# Side-chain substitutions in a minibinder against an IS110-like transposase domain

The target is a bacterial transposase IS110-like N-terminal domain-containing protein.

Target sequence: MKTYAGIDLHSSNSFVGVIDQNDEKLHSRRHDNNLKEIVKVLKRYKKSLQGVVVESTYNWYWLVDGLLEQGYKVHLANPAAIQQYKGLKNRDDKYDAFWLAHLLRLGILPQGYIYPKSLPLQRKIAVDN

Starting binder sequence: NYSKEELREMIRILYQILERIRRAIRRREERGEGDSETSRELKRIEKMAKKMLEEYMRELEKQ

Computed backbone of the complex, before any changes:
Amino acid sequence: MKTYAGIDLHSSNSFVGVIDQNDEKLHSRRHDNNLKEIVKVLKRYKKSLQGVVVESTYNWYWLVDGLLEQGYKVHLANPAAIQQYKGLKNRDDKYDAFWLAHLLRLGILPQGYIYPKSLPLQRKIAVDN
Amino acid sequence: NYSKEELREMIRILYQILERIRRAIRRREERGEGDSETSRELKRIEKMAKKMLEEYMRELEKQ
């Protein structure tokens, strides 16, 4: 089984969506902006999870860094690229987190959004984007 | 309506998206999955992206 996660991070909470390789929704809930709570959800899928896509207009360091430290593959969405992908959306999902997970499942998400701690220059570029 | 600079940026991004879509299609064909529903979905998304690109290119030429 392969699973894919999308997280839409807002100032007061995050929406977490998880799908499998057949596009079946396994998790669909809002959670407090608390790393332990989000990791509790994702670790259920850790062995199957192919990646986590995070979209945020808010401070995302605590989530992305925390997930990377826990060994997850994390993609931080580039807003300009995501706007073009939203124009390609041919699905009726209520939450954008599922569209992000779908893009990851399809293998068409931009590759340059993984932010390892060992590369501080790349981290700064992504934050300033 | 988009400015010339906005159109150039969107066109650049769409070329990157198309490259990724085409690569994803190729990977599935190499695995013998070219007739799968996922491959058909990728080809539909590719068609939509090509149409968006053509529309932006026409708009850029008008300006």

All structures and effects of substitutions described here come from computational prediction, not from measurement.

## E41I and A49G

What do E41I and A49G, both in helix 2, do to the starting binder?

They are predicted to impair binding severely. Binder E41 forms salt bridges with target R91 and R105 and a hydrogen bond with H102, none of which an isoleucine side chain can make. Glycine removes the methyl group that meets target L88 and may also loosen the helix. The mutant cannot be placed reliably on the target, so the starting sequence remains the working design.

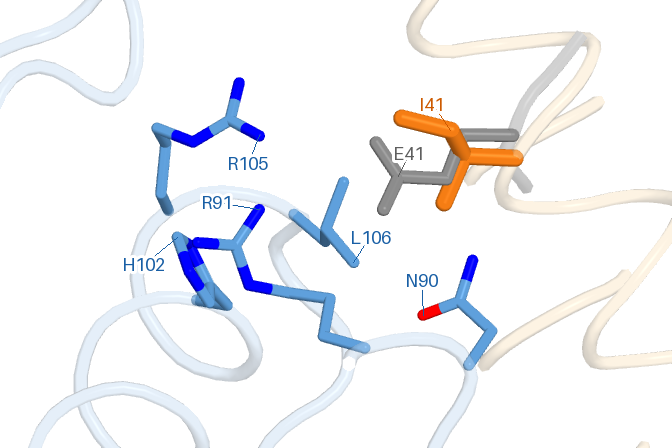
E41I near target N90, R91, H102, R105 and L106, with the old side chain gray, the new one orange and target residues blue. The close-ups each come from a single predicted structure, whose polar contacts are dashed; the text goes by what most predictions agree on, which may be fewer bonds.

## I21M and E41F

How does the binder fare with I21M in helix 1 and E41F in helix 2?

Predicted affinity is far lower, and no dependable complex emerges. Phenylalanine cannot replace the carboxylate that pairs with the target arginines, while methionine puts a more flexible chain where I21 rests on target I108. Either substitution could be responsible.

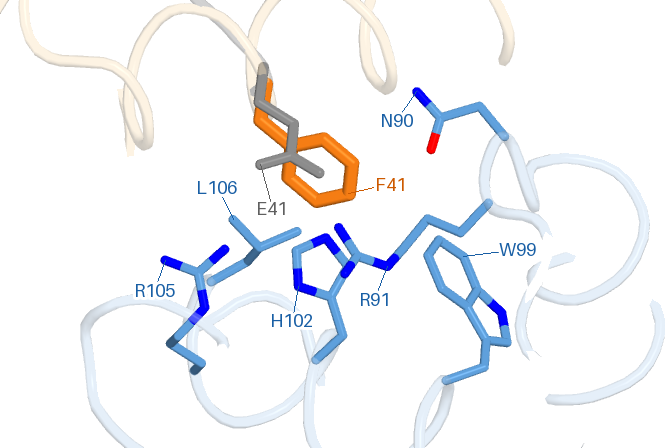
E41F overlaid on the earlier pose, with target N90, R91, W99, H102, R105 and L106.

## R20K and A49L

What follows from combining R20K with A49L?

This mutant is a much poorer predicted binder, with an uncertain placement. In the working design, R20 lies against target I108 and P110, and A49 against target L88. Lysine keeps the charge but changes the shape, and leucine may crowd a space that fits alanine.

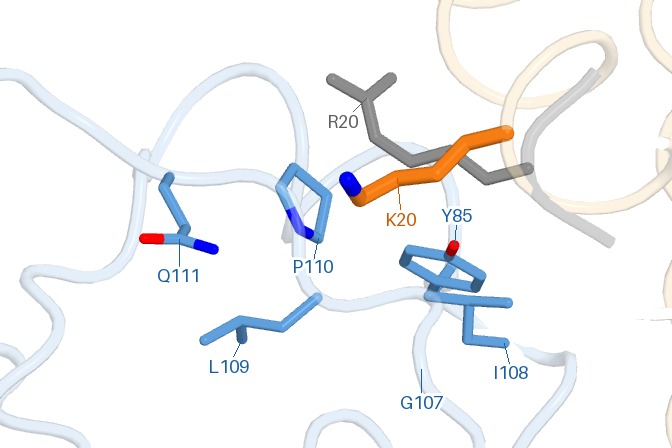
R20K beside target Y85, G107, I108, L109, P110 and Q111.

## L14Q and I17E

What happens when L14Q and I17E make helix 1 more polar?

The pair is predicted to be strongly deleterious, leaving no well-defined binding mode. Binder L14 only grazes target Q84, whereas I17 sits against target Q84 and Y85. Burying a charge in place of that isoleucine is a plausible cost, although its effect is not isolated.

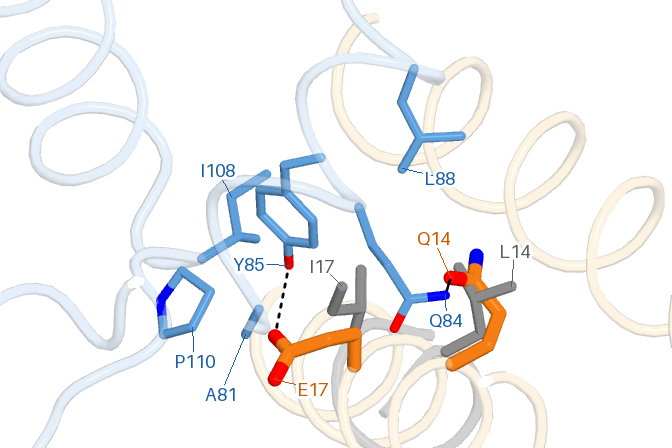
I17E and L14Q with target A81, Q84, Y85, L88, I108 and P110.

## Q16E, I17M, R20N and T38D

How do Q16E, I17M, R20N and T38D act together?

They are predicted to improve binding greatly. Binder Q16 has no consistent partner, but E16 lies on target P110 and hydrogen-bonds to the Q111 backbone. Binder M17 reaches across target Y85, L88 and P110, and the shorter N20 retains contact with target I108. In helix 2, D38 turns threonine's hydrogen bond with target R105 into a salt bridge and also meets L106.

Broader nonpolar packing and the new charge pair probably outweigh the loss of binder E41's salt bridge to target R105, though no single substitution can take the credit. This mutant becomes the working design.

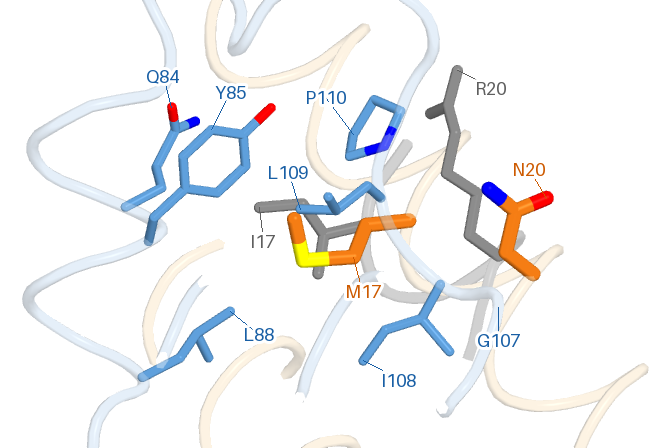
R20N and I17M with target Q84, Y85, L88, G107, I108, L109 and P110.

## E9Y, M10T, E16I and Y56N

Where do E9Y, M10T, E16I and Y56N leave the new working design?

The set is predicted to be roughly neutral. Binder Y9 settles on target A80, while T10 only brushes target Q84, and I16 and N56 have no steady partners. The gain may offset the losses, or these contacts may matter little. The substitutions are not carried forward.

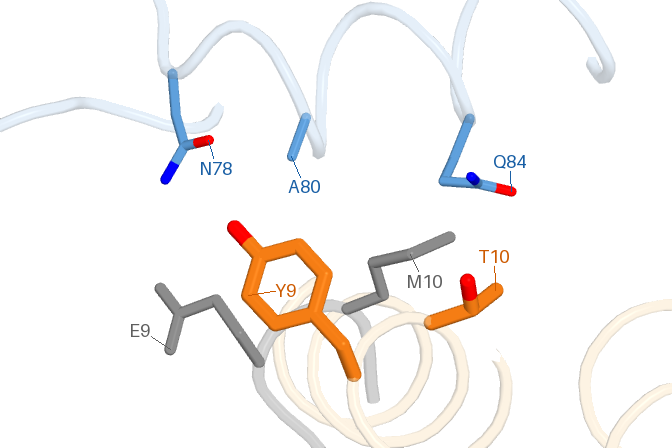
M10T and E9Y beside target N78, A80 and Q84.

## Y2N, E16I, A24F and D38Y

What if E16I comes with Y2N, A24F and D38Y instead?

Now predicted affinity is much lower, with no trustworthy pose. Tyrosine cannot keep binder D38's salt bridge to target R105, and F24 adds bulk near target L106 and I108. Binder Y2, in a loop, has only a faint contact with target Q83 to lose. Since E16I is tolerated in the previous mutant, the new aromatic rings are the likelier causes.

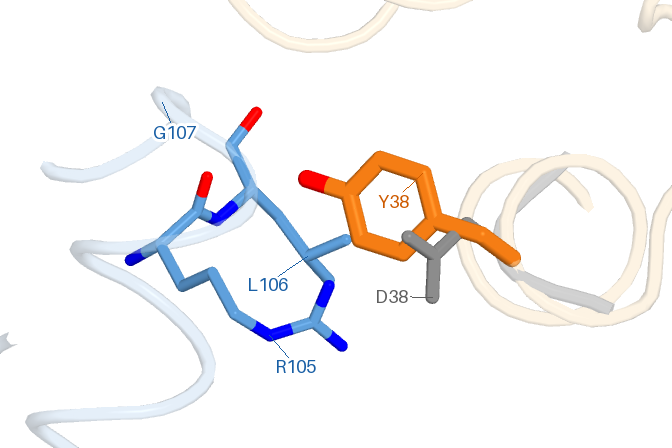
D38Y overlaid on the earlier pose, with target R105, L106 and G107.

## M10K and L42K

What is the effect of a lysine in each helix, M10K and L42K?

The combination is predicted to be very damaging. Binder K10 preserves the contacts with target Q84, and K42 still lies against target L106 and I108, so the partners alone do not explain the drop. A charge against these nonpolar side chains probably pays a price for shedding water. Binder M17 also loses its contact with target L88.

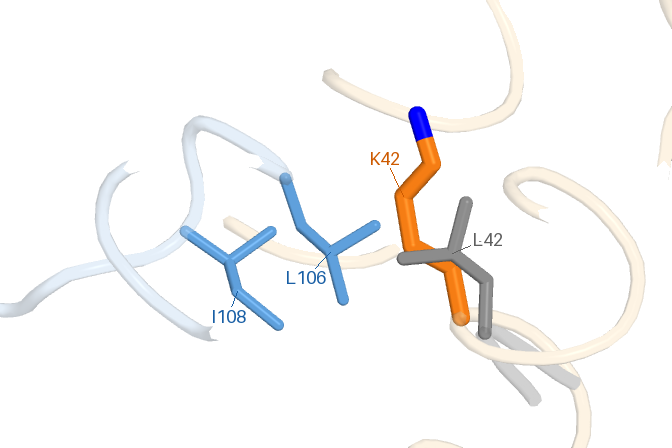
L42K next to target L106 and I108.

## N20E, A24F, L42K and M48V

How does the binder respond to N20E, A24F, L42K and M48V?

It becomes a far poorer predicted binder and finds no reliable position. Binder N20, A24 and L42 all lie near target I108, so the substitutions may surround this hydrophobic residue with charge and excess bulk. Valine also shortens the binder side chain that reaches target L88.

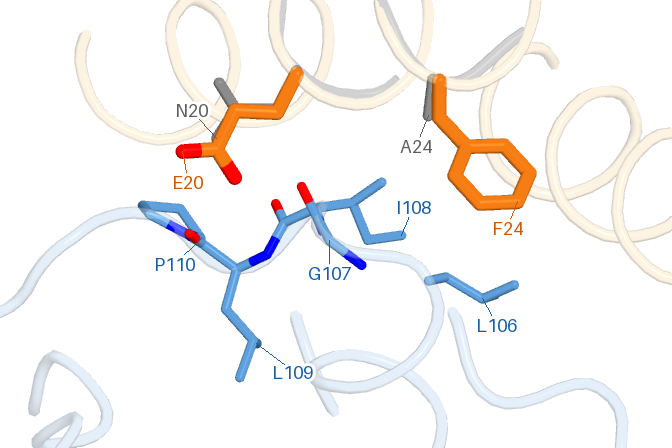
N20E and A24F overlaid on the earlier pose, with target L106, G107, I108, L109 and P110.

## I13M, L14F, R28V and E41R

What comes of the charge reversal E41R alongside I13M, L14F and R28V?

Predicted affinity is lower. Binder R41 gains a salt bridge with target D23, but gives up the hydrogen bond to H102 and approaches the target's positive R105, which may repel it. Binder M13 keeps target A80 and A81 while losing Q84 and P110. Elsewhere on the binder, F14 still meets target Q84, and V28 loses only marginal contacts.

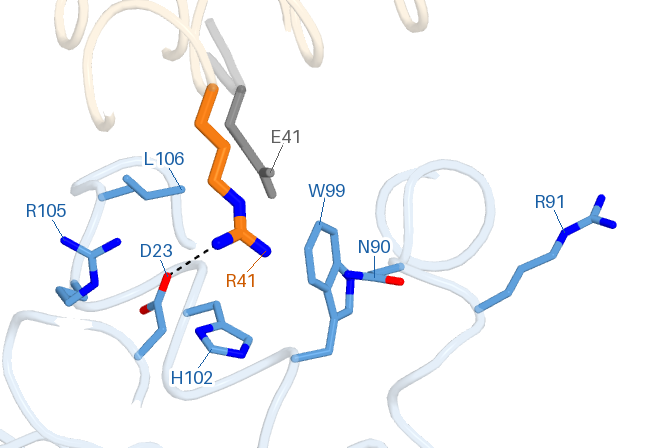
E41R among target D23, N90, R91, W99, H102, R105 and L106.

## M10H, N20R, A24V and E41Y

How does a mutant with M10H, N20R, A24V and E41Y compare?

It is a poorer predicted binder, despite ample contacts. Binder Y41 hydrogen-bonds to the target K89 backbone and lies against N90, R91, H102 and L106. Binder H10 hydrogen-bonds to target Q84, and R20 and V24 touch target I108. However, binder M17 loses target L88 and binder I45 loses target I108, suggesting that the additions come at the expense of central packing.

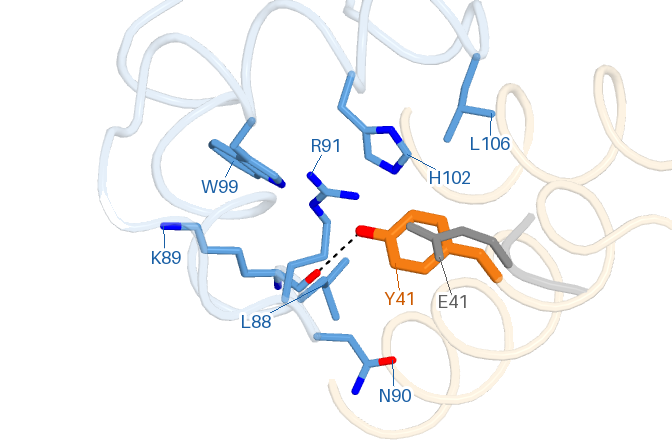
E41Y among target L88, K89, N90, R91, W99, H102 and L106.

## M10E, E16L, N20F and D38Y

What results from M10E, E16L, N20F and D38Y?

Together they are predicted to impair binding sharply, and the arrangement of the complex becomes uncertain. Leucine and tyrosine remove the carboxylates that engage the target's Q111 backbone and R105. Binder E10 brings charge toward target Q84, and F20 may be too large beside target I108. Their separate effects cannot be resolved.

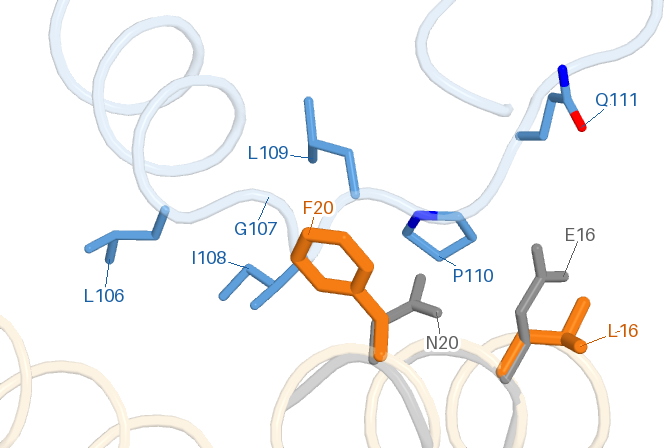
N20F and E16L overlaid on the earlier pose, with target L106, G107, I108, L109, P110 and Q111.

## I13A, L14K, M17I and I45V

How do I13A, L14K, M17I and I45V affect binding?

They are predicted to be deleterious, and the binder shifts on the target. Its A13 loses target A80, A81 and P110, its I17 loses target L88 and P110, and its V45 loses target I108. New hydrogen bonds appear, including one from binder K14 to the target Q84 backbone, but they apparently do not make up for the reduced hydrophobic reach.

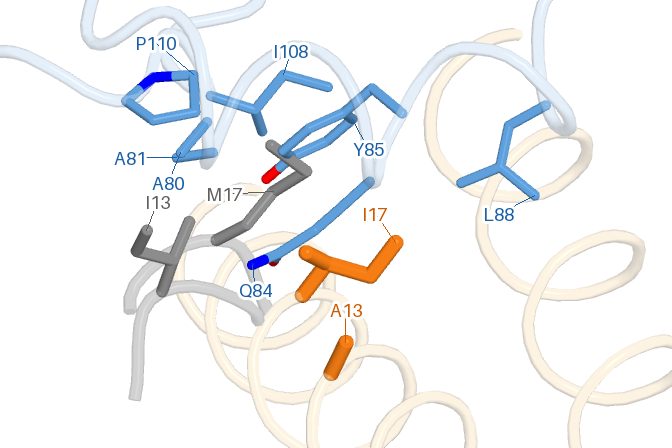
M17I and I13A with target A80, A81, Q84, Y85, L88, I108 and P110.

## I13L, E16N, E41K and M52I

What do I13L, E16N, E41K and M52I change?

This mutant has lower predicted affinity. Like arginine, binder K41 pairs with target D23 but sits near R105 and loses H102. Binder L13 no longer reaches target A80 or P110, N16 has no stable partner, and I52 keeps target L88 but not Q84. Repulsion and thinner packing may both contribute.

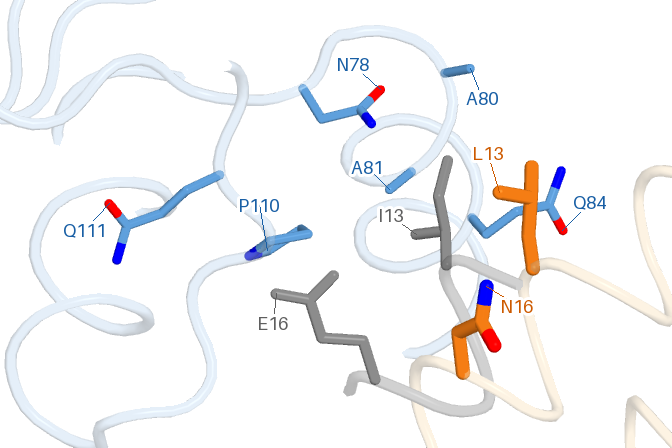
I13L and E16N with target N78, A80, A81, Q84, P110 and Q111.

## A24Q and E41D

What happens when A24Q lengthens one side chain and E41D shortens another?

The pair is predicted to be beneficial. Binder Q24 rests on target L106 and G107, whereas alanine hardly reaches the surface. Binder D41 keeps the negative charge and the hydrogen bond to target H102, and adds one to N90. Binder N20 also gains a hydrogen bond to the target I108 backbone. Either substitution could account for the gain, and both enter the working design.

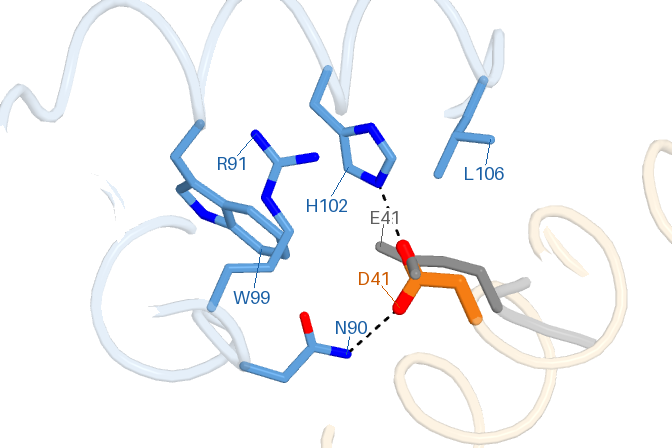
E41D among target N90, R91, W99, H102 and L106.

## Q24N and L42Y

How does this working design take Q24N and L42Y?

They are predicted to impair binding. Binder Y42 hydrogen-bonds to the target L106 backbone and touches L106 and I108. Yet the shorter N24 only skims target L106 and G107, and binder D41 loses its bond to target N90. These losses seem to outweigh what tyrosine adds.

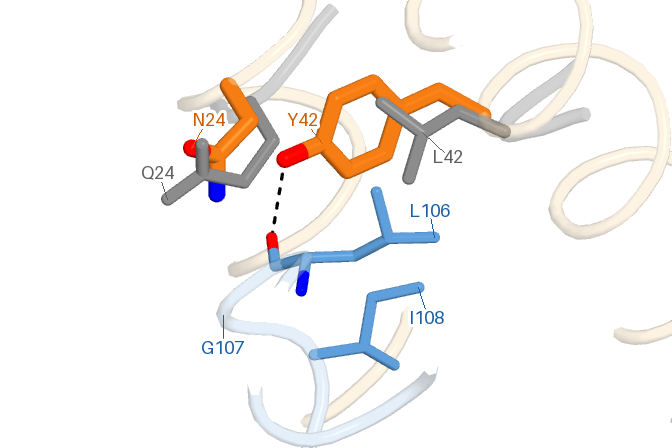
L42Y and Q24N beside target L106, G107 and I108.

## I13V, L14Q, D38N and R44N

What is the combined effect of I13V, L14Q, D38N and R44N?

Predicted affinity is far lower. Binder N38 resembles aspartate in shape but offers target R105 only a hydrogen bond, which suggests that the charge matters. Binder V13 trades target A80 and Q84 for P110, and binder M17 loses target L88, so packing may suffer too. Binder Q14 adds a hydrogen bond to target Q84, while N44 loses just a glancing contact with target N90.

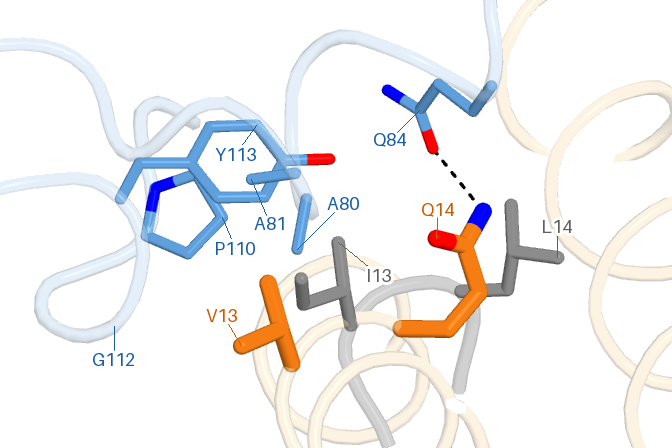
I13V and L14Q with target A80, A81, Q84, P110, G112 and Y113.

## Y2S, E16V, N20V and Q24D

How do Y2S, E16V, N20V and Q24D fare?

They are predicted to be highly damaging, and no convincing complex forms. In the working design, Y2 hydrogen-bonds to target Q83, E16 to the target Q111 backbone, and N20 to the target backbone at I108 and L109. Valine side chains cannot make such bonds, serine may be too short, and D24 places a charge near the target's nonpolar L106.

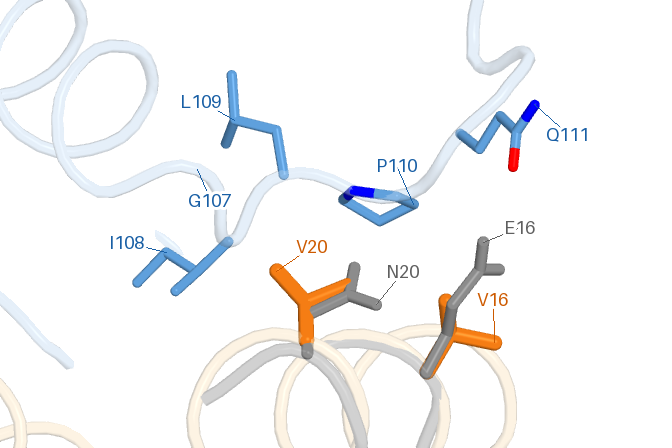
N20V and E16V overlaid on the earlier pose, with target G107, I108, L109, P110 and Q111.

## Q16E, I17M, R20N, A24Q, T38D and E41D together

The best design overall carries these substitutions and is a far better predicted binder than the starting sequence.

Final sequence: NYSKEELREMIRILYEMLENIRRQIRRREERGEGDSEDSRDLKRIEKMAKKMLEEYMRELEKQ

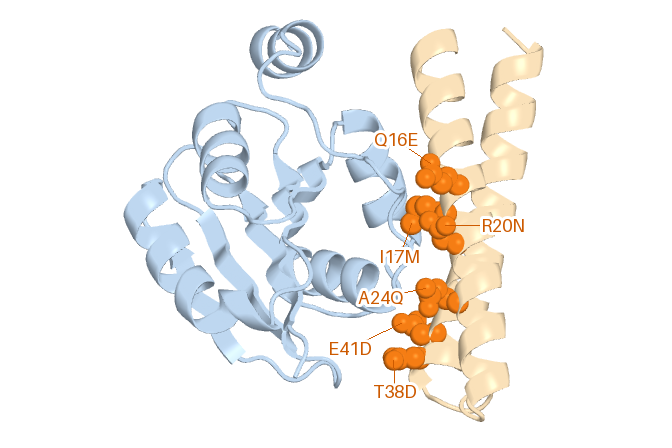
The final complex, with the target pale blue, the binder pale orange and side chains that differ from the start as orange spheres.

The predictions favor a hydrophobic center with enough reach: binder I13 on target A80, A81 and Q84, binder M17 across target Y85, L88, I108 and P110, and binder L42 and I45 over target L106, L88 and I108. Binder M48 and M52 add cover for target L88.

Around that center, they favor short acidic side chains, with D38 facing target R105 and D41 bonding to target N90 and H102. Polar N20 suits the backbone of the target loop, and Q24 is long enough to reach target L106 and G107. Binder E16 also engages the loop, but appears replaceable in one combination.

They disfavor positive or bulky residues at binder position 41, loss of the charge at 38, charges at 17 or 42, aromatic rings at 20 or 24, and smaller side chains at 13. Because every mutant combines substitutions, these preferences remain inferences.